How do you hold on to a protein surface where greasy side chains lie among charged ones, and where the backbone of a strand offers hydrogen bonds that water can make just as well? That is the problem at this site on the zonular occludens toxin domain-containing protein of Neisseria meningitidis, and we approach it with a 65-residue minibinder. All structures and binding effects here are computed, and would need confirming by experiment.

Here is the target: MITLITGVPGSGKTLSVVSDLAKKINNEWKDRKIFIEGIPELTIETTPIPEGHSINDMHVWLQYPENNGSVVIIDEAQNVFPPRSPAVKAPPLVEWLHVHRHSGIDIILITQMPQRIDKHVRDLVGAHYHIHKTPLGIFMRYFWDYCANNPRSEFANARPKSISWIKGVRAL

And here is the starting binder: MSEVDAENFDPEEFAKAHQKENPGEITEKLVEQFFEELEEEPFSDEEKEKLKKLALLILKMSEEQ

Predicted structure:
Amino acid sequence: MITLITGVPGSGKTLSVVSDLAKKINNEWKDRKIFIEGIPELTIETTPIPEGHSINDMHVWLQYPENNGSVVIIDEAQNVFPPRSPAVKAPPLVEWLHVHRHSGIDIILITQMPQRIDKHVRDLVGAHYHIHKTPLGIFMRYFWDYCANNPRSEFANARPKSISWIKGVRAL
Amino acid sequence: MSEVDAENFDPEEFAKAHQKENPGEITEKLVEQFFEELEEEPFSDEEKEKLKKLALLILKMSEEQ
């Protein structure tokens, strides 16, 4: 499944994903390989991308039998899935996403706004969270079971809406 | 991260747990900013009332420390 995480700079979108990873890696993801791109200084132990490969060819190495059921987390996902002109053919990586949604692979994309991401990738999003940090240091999180292309115009359709905190995160 | 449904939570319980793990300086100015931002959010009147109560509880607990 493709999950999209959006929020402005400083919203806590990356921090929220890292916090969830820290919880899940000892529980529901304890037997899964986890590949991460674009989160510097992460202290959580993850699987390195195979030698001679990159995130940009993940459609090649995610097909290896040893990588079945992997989790892939991509921060600044517009660097991997930039928007493109409608006249430009979808890259092989984007076309691969349509075929391999059933391979037990979960992909988590982190970006500021949905429009930063290729439309064909947005069309494949099965879960979208938009995150906002309040002045009190608590976070508001909005969920859609599709890509809410303009989150502010779709907040009324967000179900559930949730609030949370992260240990050690201070007020403004 | 502790997360609760905005439609169904206990503000006092949330505030106690939050302030225990994130003791910090909460001011009347920060609460006013929170109220201003809340007016632009798509919460129901009932949800907004709970969130305002939460903010005031956090302020009170911060002042008691």

The binder lays a short strand alongside target residues Lys161 to Trp165, while its helices and loops cover the neighboring surface. Residues numbered above 65 always belong to the target, and lower numbers are the binder's unless I say otherwise. Each round alters the best design so far, which I call the template.

Round one is His18Leu+Phe34Tyr. Provided this pair is present, the binder's hold is predicted to tighten. His18 rests only on the target's Trp165, whereas leucine also reaches Ile138. Tyr34 keeps Thr134 and Leu136 but gives up Met140. Better nonpolar cover at position 18 is a plausible reason, though the changes come together. Both enter the template.

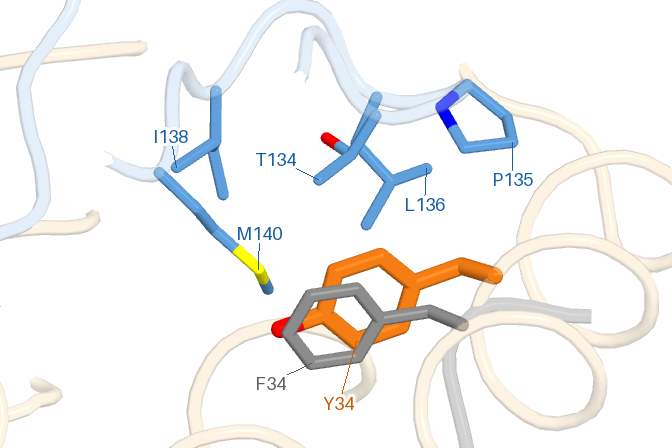
Phe34Tyr, with the old side chain gray, the new one orange, and target residues including Thr134, Leu136 and Met140 blue. In every panel, a dashed line is a polar contact in that particular model; the text goes by what most predictions agree on, which may be fewer bonds.

Upon Ala6Glu+Gly24Ala+Leu30Trp, in round two, the modelled complex forms far less readily. In the template, Ala6 pairs its backbone with Lys161, while Gly24 and Leu30 only graze the target. The variant cannot be placed reliably, so we have no new contacts to tell us which change is responsible. The template stays.

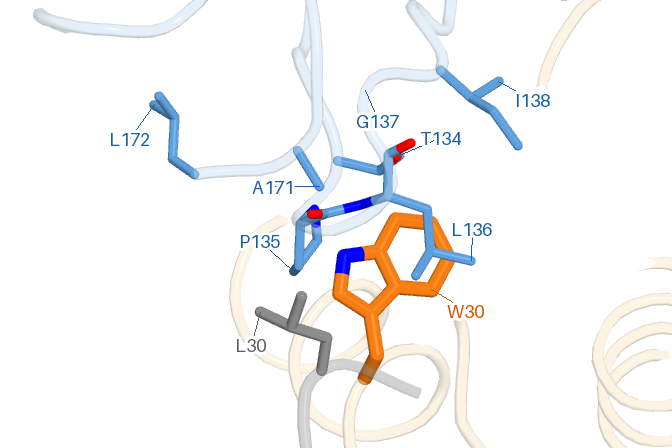
Leu30Trp, laid onto the earlier design's pose, near target Pro135, Leu136, Ala171 and Leu172.

For Met1Ser+Ser2Asn+Leu30Gln, round three, predicted binding is higher. Position 1 gives up its packing on Ser164 and Ile166, but Asn2 makes a backbone hydrogen bond with Trp165, and Gln30 bonds to the backbone of Leu172, which a leucine side chain cannot do. Glu21 also picks up a salt bridge to Lys167. These polar gains may outweigh the lost packing, and all three changes are carried forward.

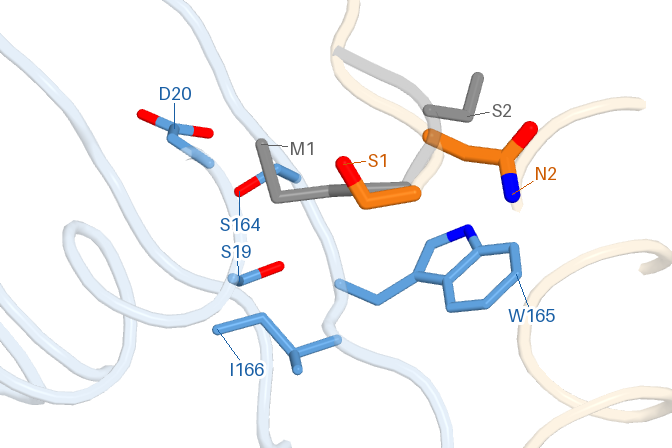
Ser2Asn and Met1Ser, with target Ser164, Trp165 and Ile166.

In round four, the interaction made by the Ala6Val variant gains predicted strength over the template. Valine keeps the backbone bond to Lys161 and extends its packing to Ser162. Elsewhere, Leu18 and Asn22 gain contact with Arg170, and the Glu21 salt bridge goes. Valine's branched side chain favors an extended backbone, which probably suits a residue lying against a strand. Val6 joins the template.

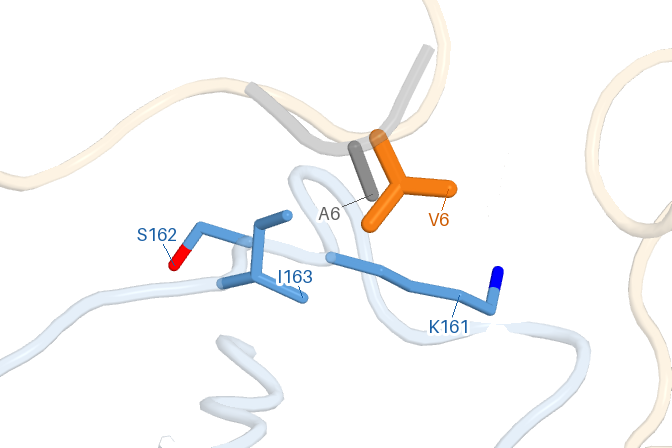
Ala6Val beside target Lys161, Ser162 and Ile163.

Think of round five, Val4Tyr+Leu51Val, as a large downgrade to predicted binding. Tyr4 keeps the backbone bond with Ile163, but its side chain shifts from that residue to Trp165. Leu51 touches Met140 and Ile163, and the shorter valine reaches neither. Ile163 thus loses two nonpolar partners, and either loss could matter. We keep neither change.

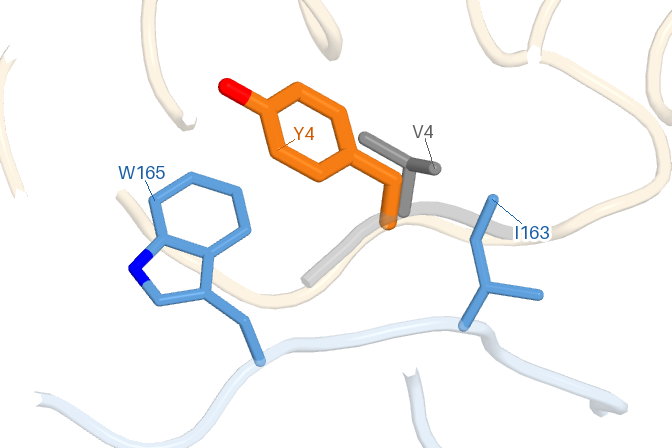
Val4Tyr with target Ile163 and Trp165.

Round six is Phe14Ile+Gly24Tyr+Glu37His. With these present, the hold is expected to loosen. Phe14 spans Ile163, Ser164 and Trp165, while isoleucine manages only Trp165. Tyr24 adds a hydrogen bond to the Leu136 backbone, and His37 preserves the bond to His132. The missing ring at position 14 is therefore the natural suspect, though it is not isolated. The template stands.

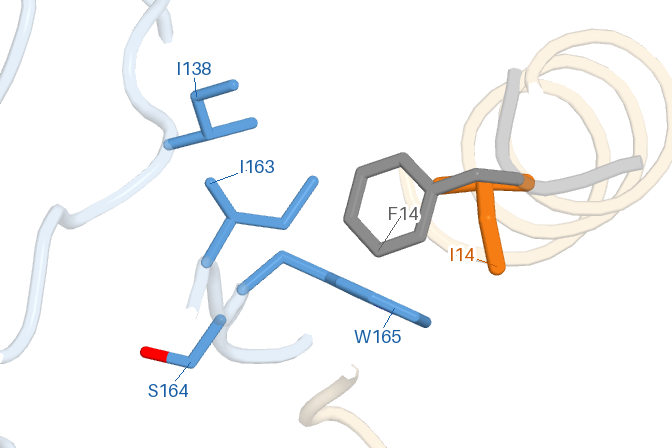
Phe14Ile among target Ile138, Ile163, Ser164 and Trp165.

Upon Ser1Val+Gln33Met, in round seven, the modelled complex forms about as readily. Position 1 only brushes Trp165 either way, and methionine lies against Pro135 just as glutamine does. The added hydrophobicity finds no new partner, and the changes are left behind.

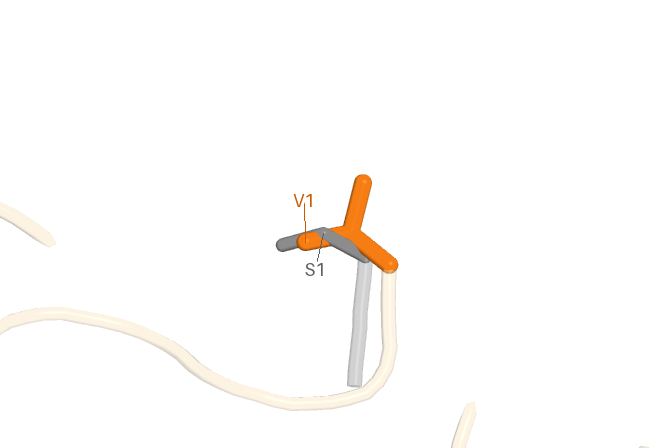
Ser1Val, with no target residue near enough to be drawn.

For Lys16Arg+Tyr34Phe+Glu41Met, round eight, computed binding is roughly steady. Neither residue at position 16 makes lasting contact. Phe34 regains Met140, while Met41 trades a hydrogen bond to Tyr142 and packing on Phe155 for contact with His132. The hydroxyl of Tyr34 looks dispensable, unless gains and losses are cancelling. The template is unchanged.

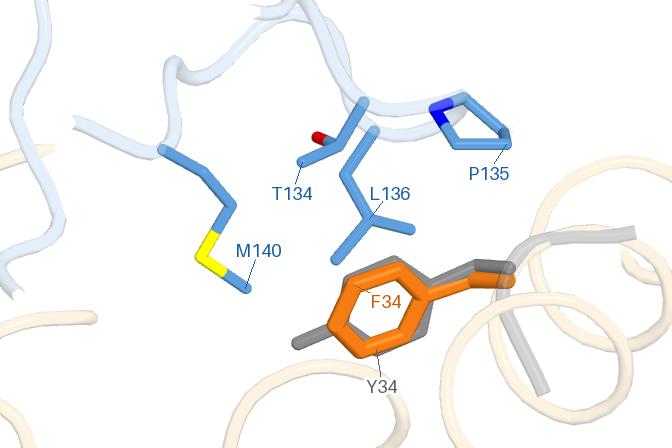
Tyr34Phe with target Thr134, Pro135, Leu136 and Met140.

In round nine, the interaction made by the Phe14Glu variant loses predicted strength against the template. The ring's packing across Ile163, Ser164 and Trp165 shrinks to a glancing touch on Trp165, and Leu18, Asn22 and Ile26 lose contacts too. This time position 14 is isolated. A carboxylate is costly to take out of water and is probably a poor match for this nonpolar patch, so Phe14 stays.

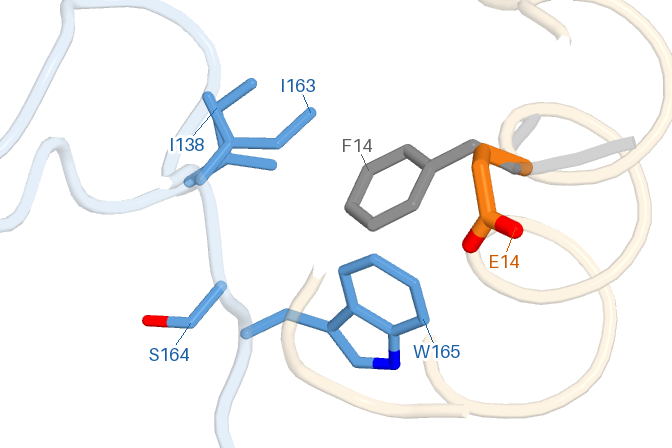
Phe14Glu among target Ile138, Ile163, Ser164 and Trp165.

Round ten is Gly24Asn. With it in place, the binder's grip is expected to stay about the same. Glycine hardly reaches Arg170, whereas asparagine rests on it and bonds to the backbones of Leu136 and Ala171. But Leu18 loses Ile138 and Arg170, and Gln19 loses its bond to Arg170. The new contacts seem to be paid for with old ones, and we keep glycine.

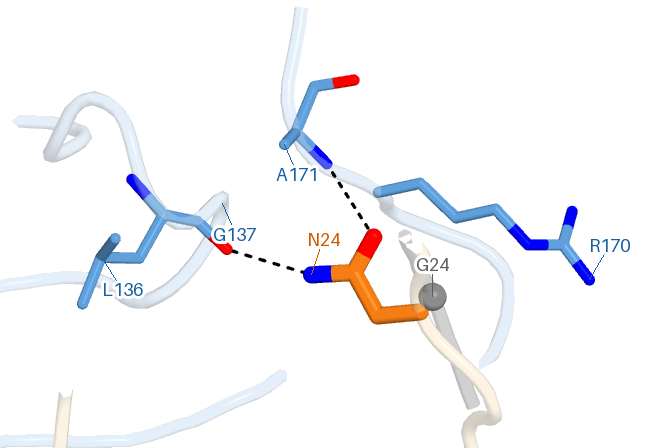
Gly24Asn near target Leu136, Gly137, Arg170 and Ala171.

For Glu41Met alone, round eleven, predicted binding is essentially level. Methionine replaces the hydrogen bond to Tyr142 with packing against it, and still touches Phe155. A tyrosine offers both a hydroxyl and a ring, which may be why either partner will do. Glu41 remains.

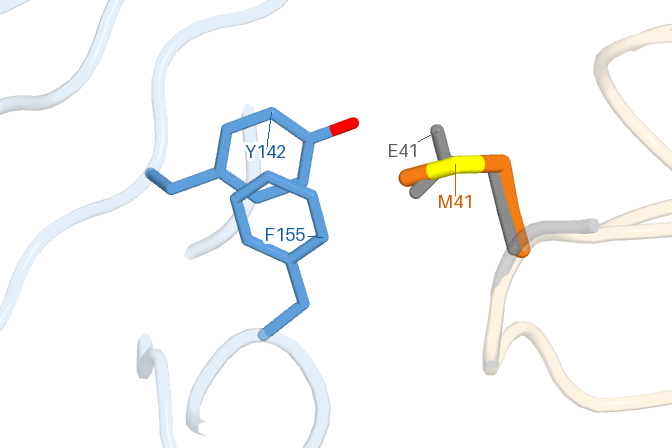
Glu41Met beside target Tyr142 and Phe155.

Think of round twelve, Leu18Tyr+Leu54Ser+Ile58Ala, as a steep downgrade in computed binding. Tyr18 keeps leucine's partners and adds hydrogen bonds to Arg170 and the Leu136 backbone, while positions 54 and 58 lose only faint contacts. That hardly explains the result. Trimming two large nonpolar residues may disturb the binder's own helix packing, or tyrosine may crowd its neighbors; Asn22, Ile26 and Tyr34 do lose contacts. All three changes are dropped.

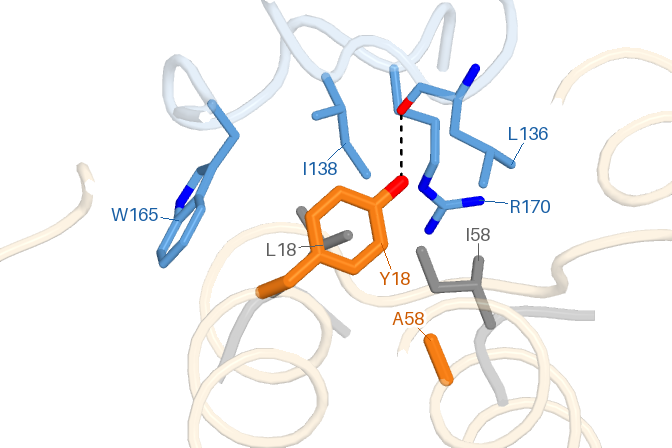
Leu18Tyr and Ile58Ala with target Leu136, Ile138, Trp165 and Arg170.

Upon Gln33Ile+Phe43Glu, in round thirteen, the complex is predicted to form far less readily. In the template, Gln33 lies on Pro135, and Phe43 on Met140 and Lys161; the variant yields no trustworthy arrangement to compare. Since position 33 tolerates methionine, I suspect the swap of a ring for a charge beside Met140, but the pair is not separated. The template stays.

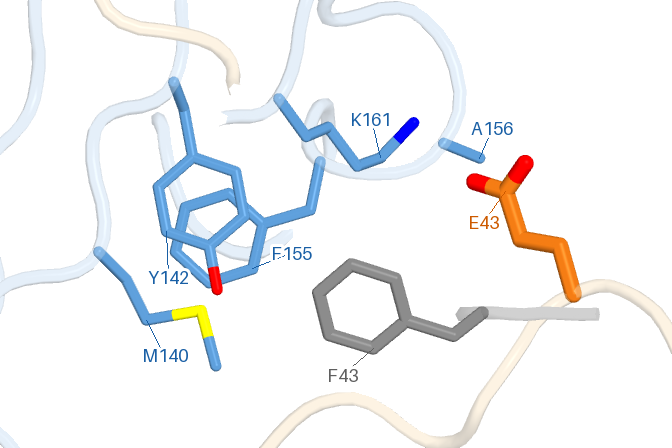
Phe43Glu, laid onto the earlier design's pose, near target Met140, Tyr142 and Lys161.

In round fourteen, the interaction made by the Val4Tyr variant roughly keeps the template's predicted strength. Again the backbone bond to Ile163 survives while the side chain moves to Trp165. So the large loss in round five points to Leu51Val, either alone or because Ile163 cannot spare both partners at once. We stay with Val4.

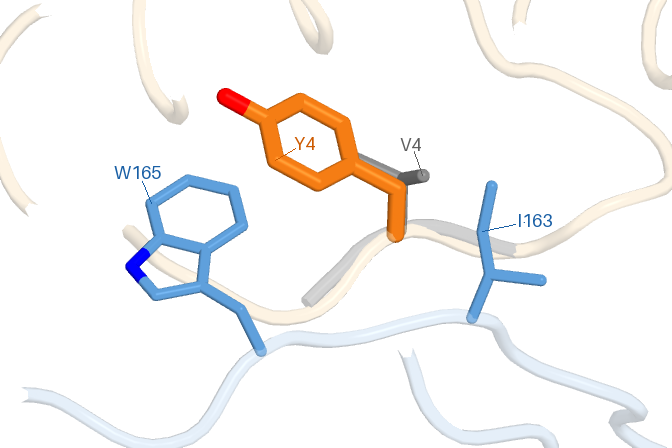
Val4Tyr alongside target Ile163 and Trp165.

Think of round fifteen, Glu3Lys, as about neutral for predicted binding. Glutamate makes a salt bridge with Arg141 and a hydrogen bond to Ser162. Lysine loses both and puts a like charge near Arg141, yet still lies against it and Ser164. The salt bridge apparently contributes little, as is common where water competes. The template keeps Glu3.

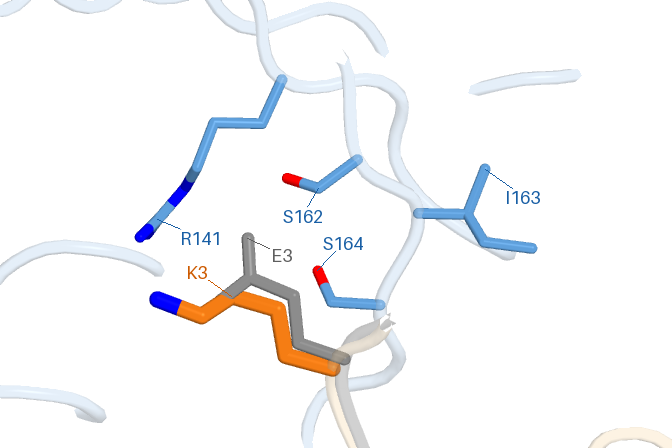
Glu3Lys with target Arg141, Ser162, Ile163 and Ser164.

Round sixteen is Val6Ala+Gln30Glu. Provided both are present, the modelled hold loosens. Alanine keeps the backbone bond to Lys161 but loses Ser162, and Glu30 only skims Pro135, where glutamine now packs. Leu18 also slips off Ile138 and Arg170. This fits with undoing round four, although the new charge may contribute. Neither change is kept.

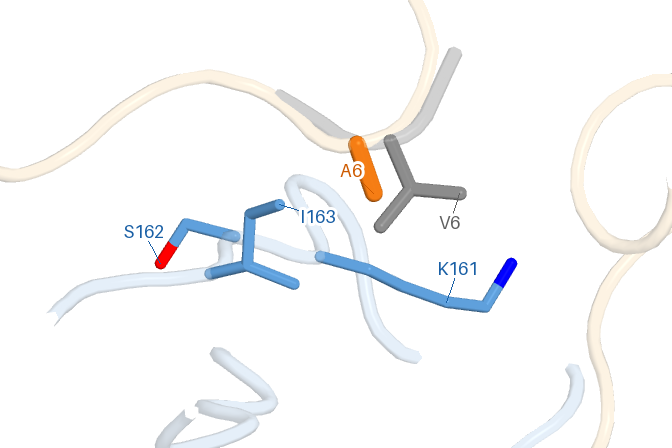
Val6Ala beside target Lys161, Ser162 and Ile163.

Upon Val6Ala+Phe14Tyr+Glu21Lys, in round seventeen, the computed complex forms much less readily. Ala6 retains only its backbone bond. Tyr14 still touches Ile163 and bonds to the Trp165 backbone, but no longer packs against Ser164 or Trp165. Lys21 abandons glutamate's contact with Trp165, and Asn2 loses its backbone bond there. The grip around that tryptophan seems to unravel, though no single change can be blamed, and the template stands.

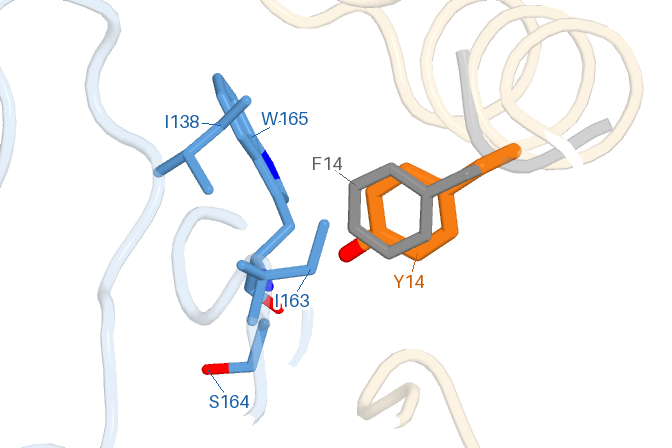
Phe14Tyr among target Ile138, Ile163, Ser164 and Trp165.

The best design overall is therefore the template from round four, carrying Met1Ser+Ser2Asn+Ala6Val+His18Leu+Leu30Gln+Phe34Tyr. Its interface is modelled with confidence, and it is predicted to bind far better than the start.

Here is its sequence: SNEVDVENFDPEEFAKALQKENPGEITEKQVEQYFEELEEEPFSDEEKEKLKKLALLILKMSEEQ

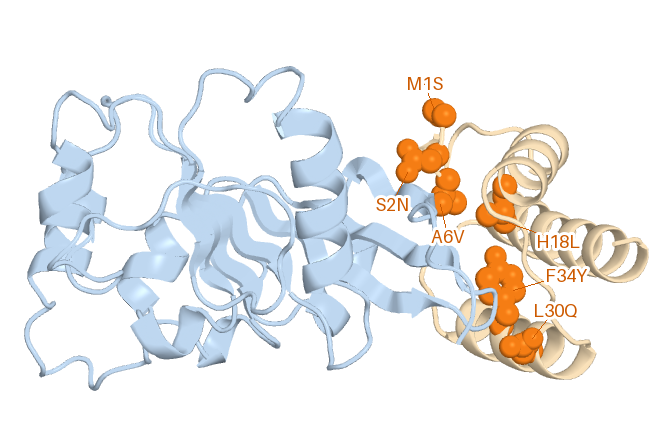
The whole final complex, with the target pale blue, the binder pale orange, and side chains that differ from the start as orange spheres.

So what does this target want? The predictions favor backbone pairing from binder positions 2, 4 and 6 to target Trp165, Ile163 and Lys161, with valine preferred over alanine at 6. They favor nonpolar cover for Ile138, Met140, Ile163 and Trp165: phenylalanine at 14 most clearly and, judging from grouped changes, leucine at 18 and 51 and phenylalanine at 43. Asparagine at 2 and glutamine at 30 belong to a favored combination, while Asn22, never varied, bonds to the target loop after Trp165.

There is more latitude in the side chains at 1, 3, 4, 24, 33, 34 and 41, where an added hydrogen bond or a lost salt bridge need not shift predicted binding. What the predictions discourage is putting charge in place of the aromatic rings, most clearly at 14, and probably trimming the large nonpolar residues of the binder's third helix.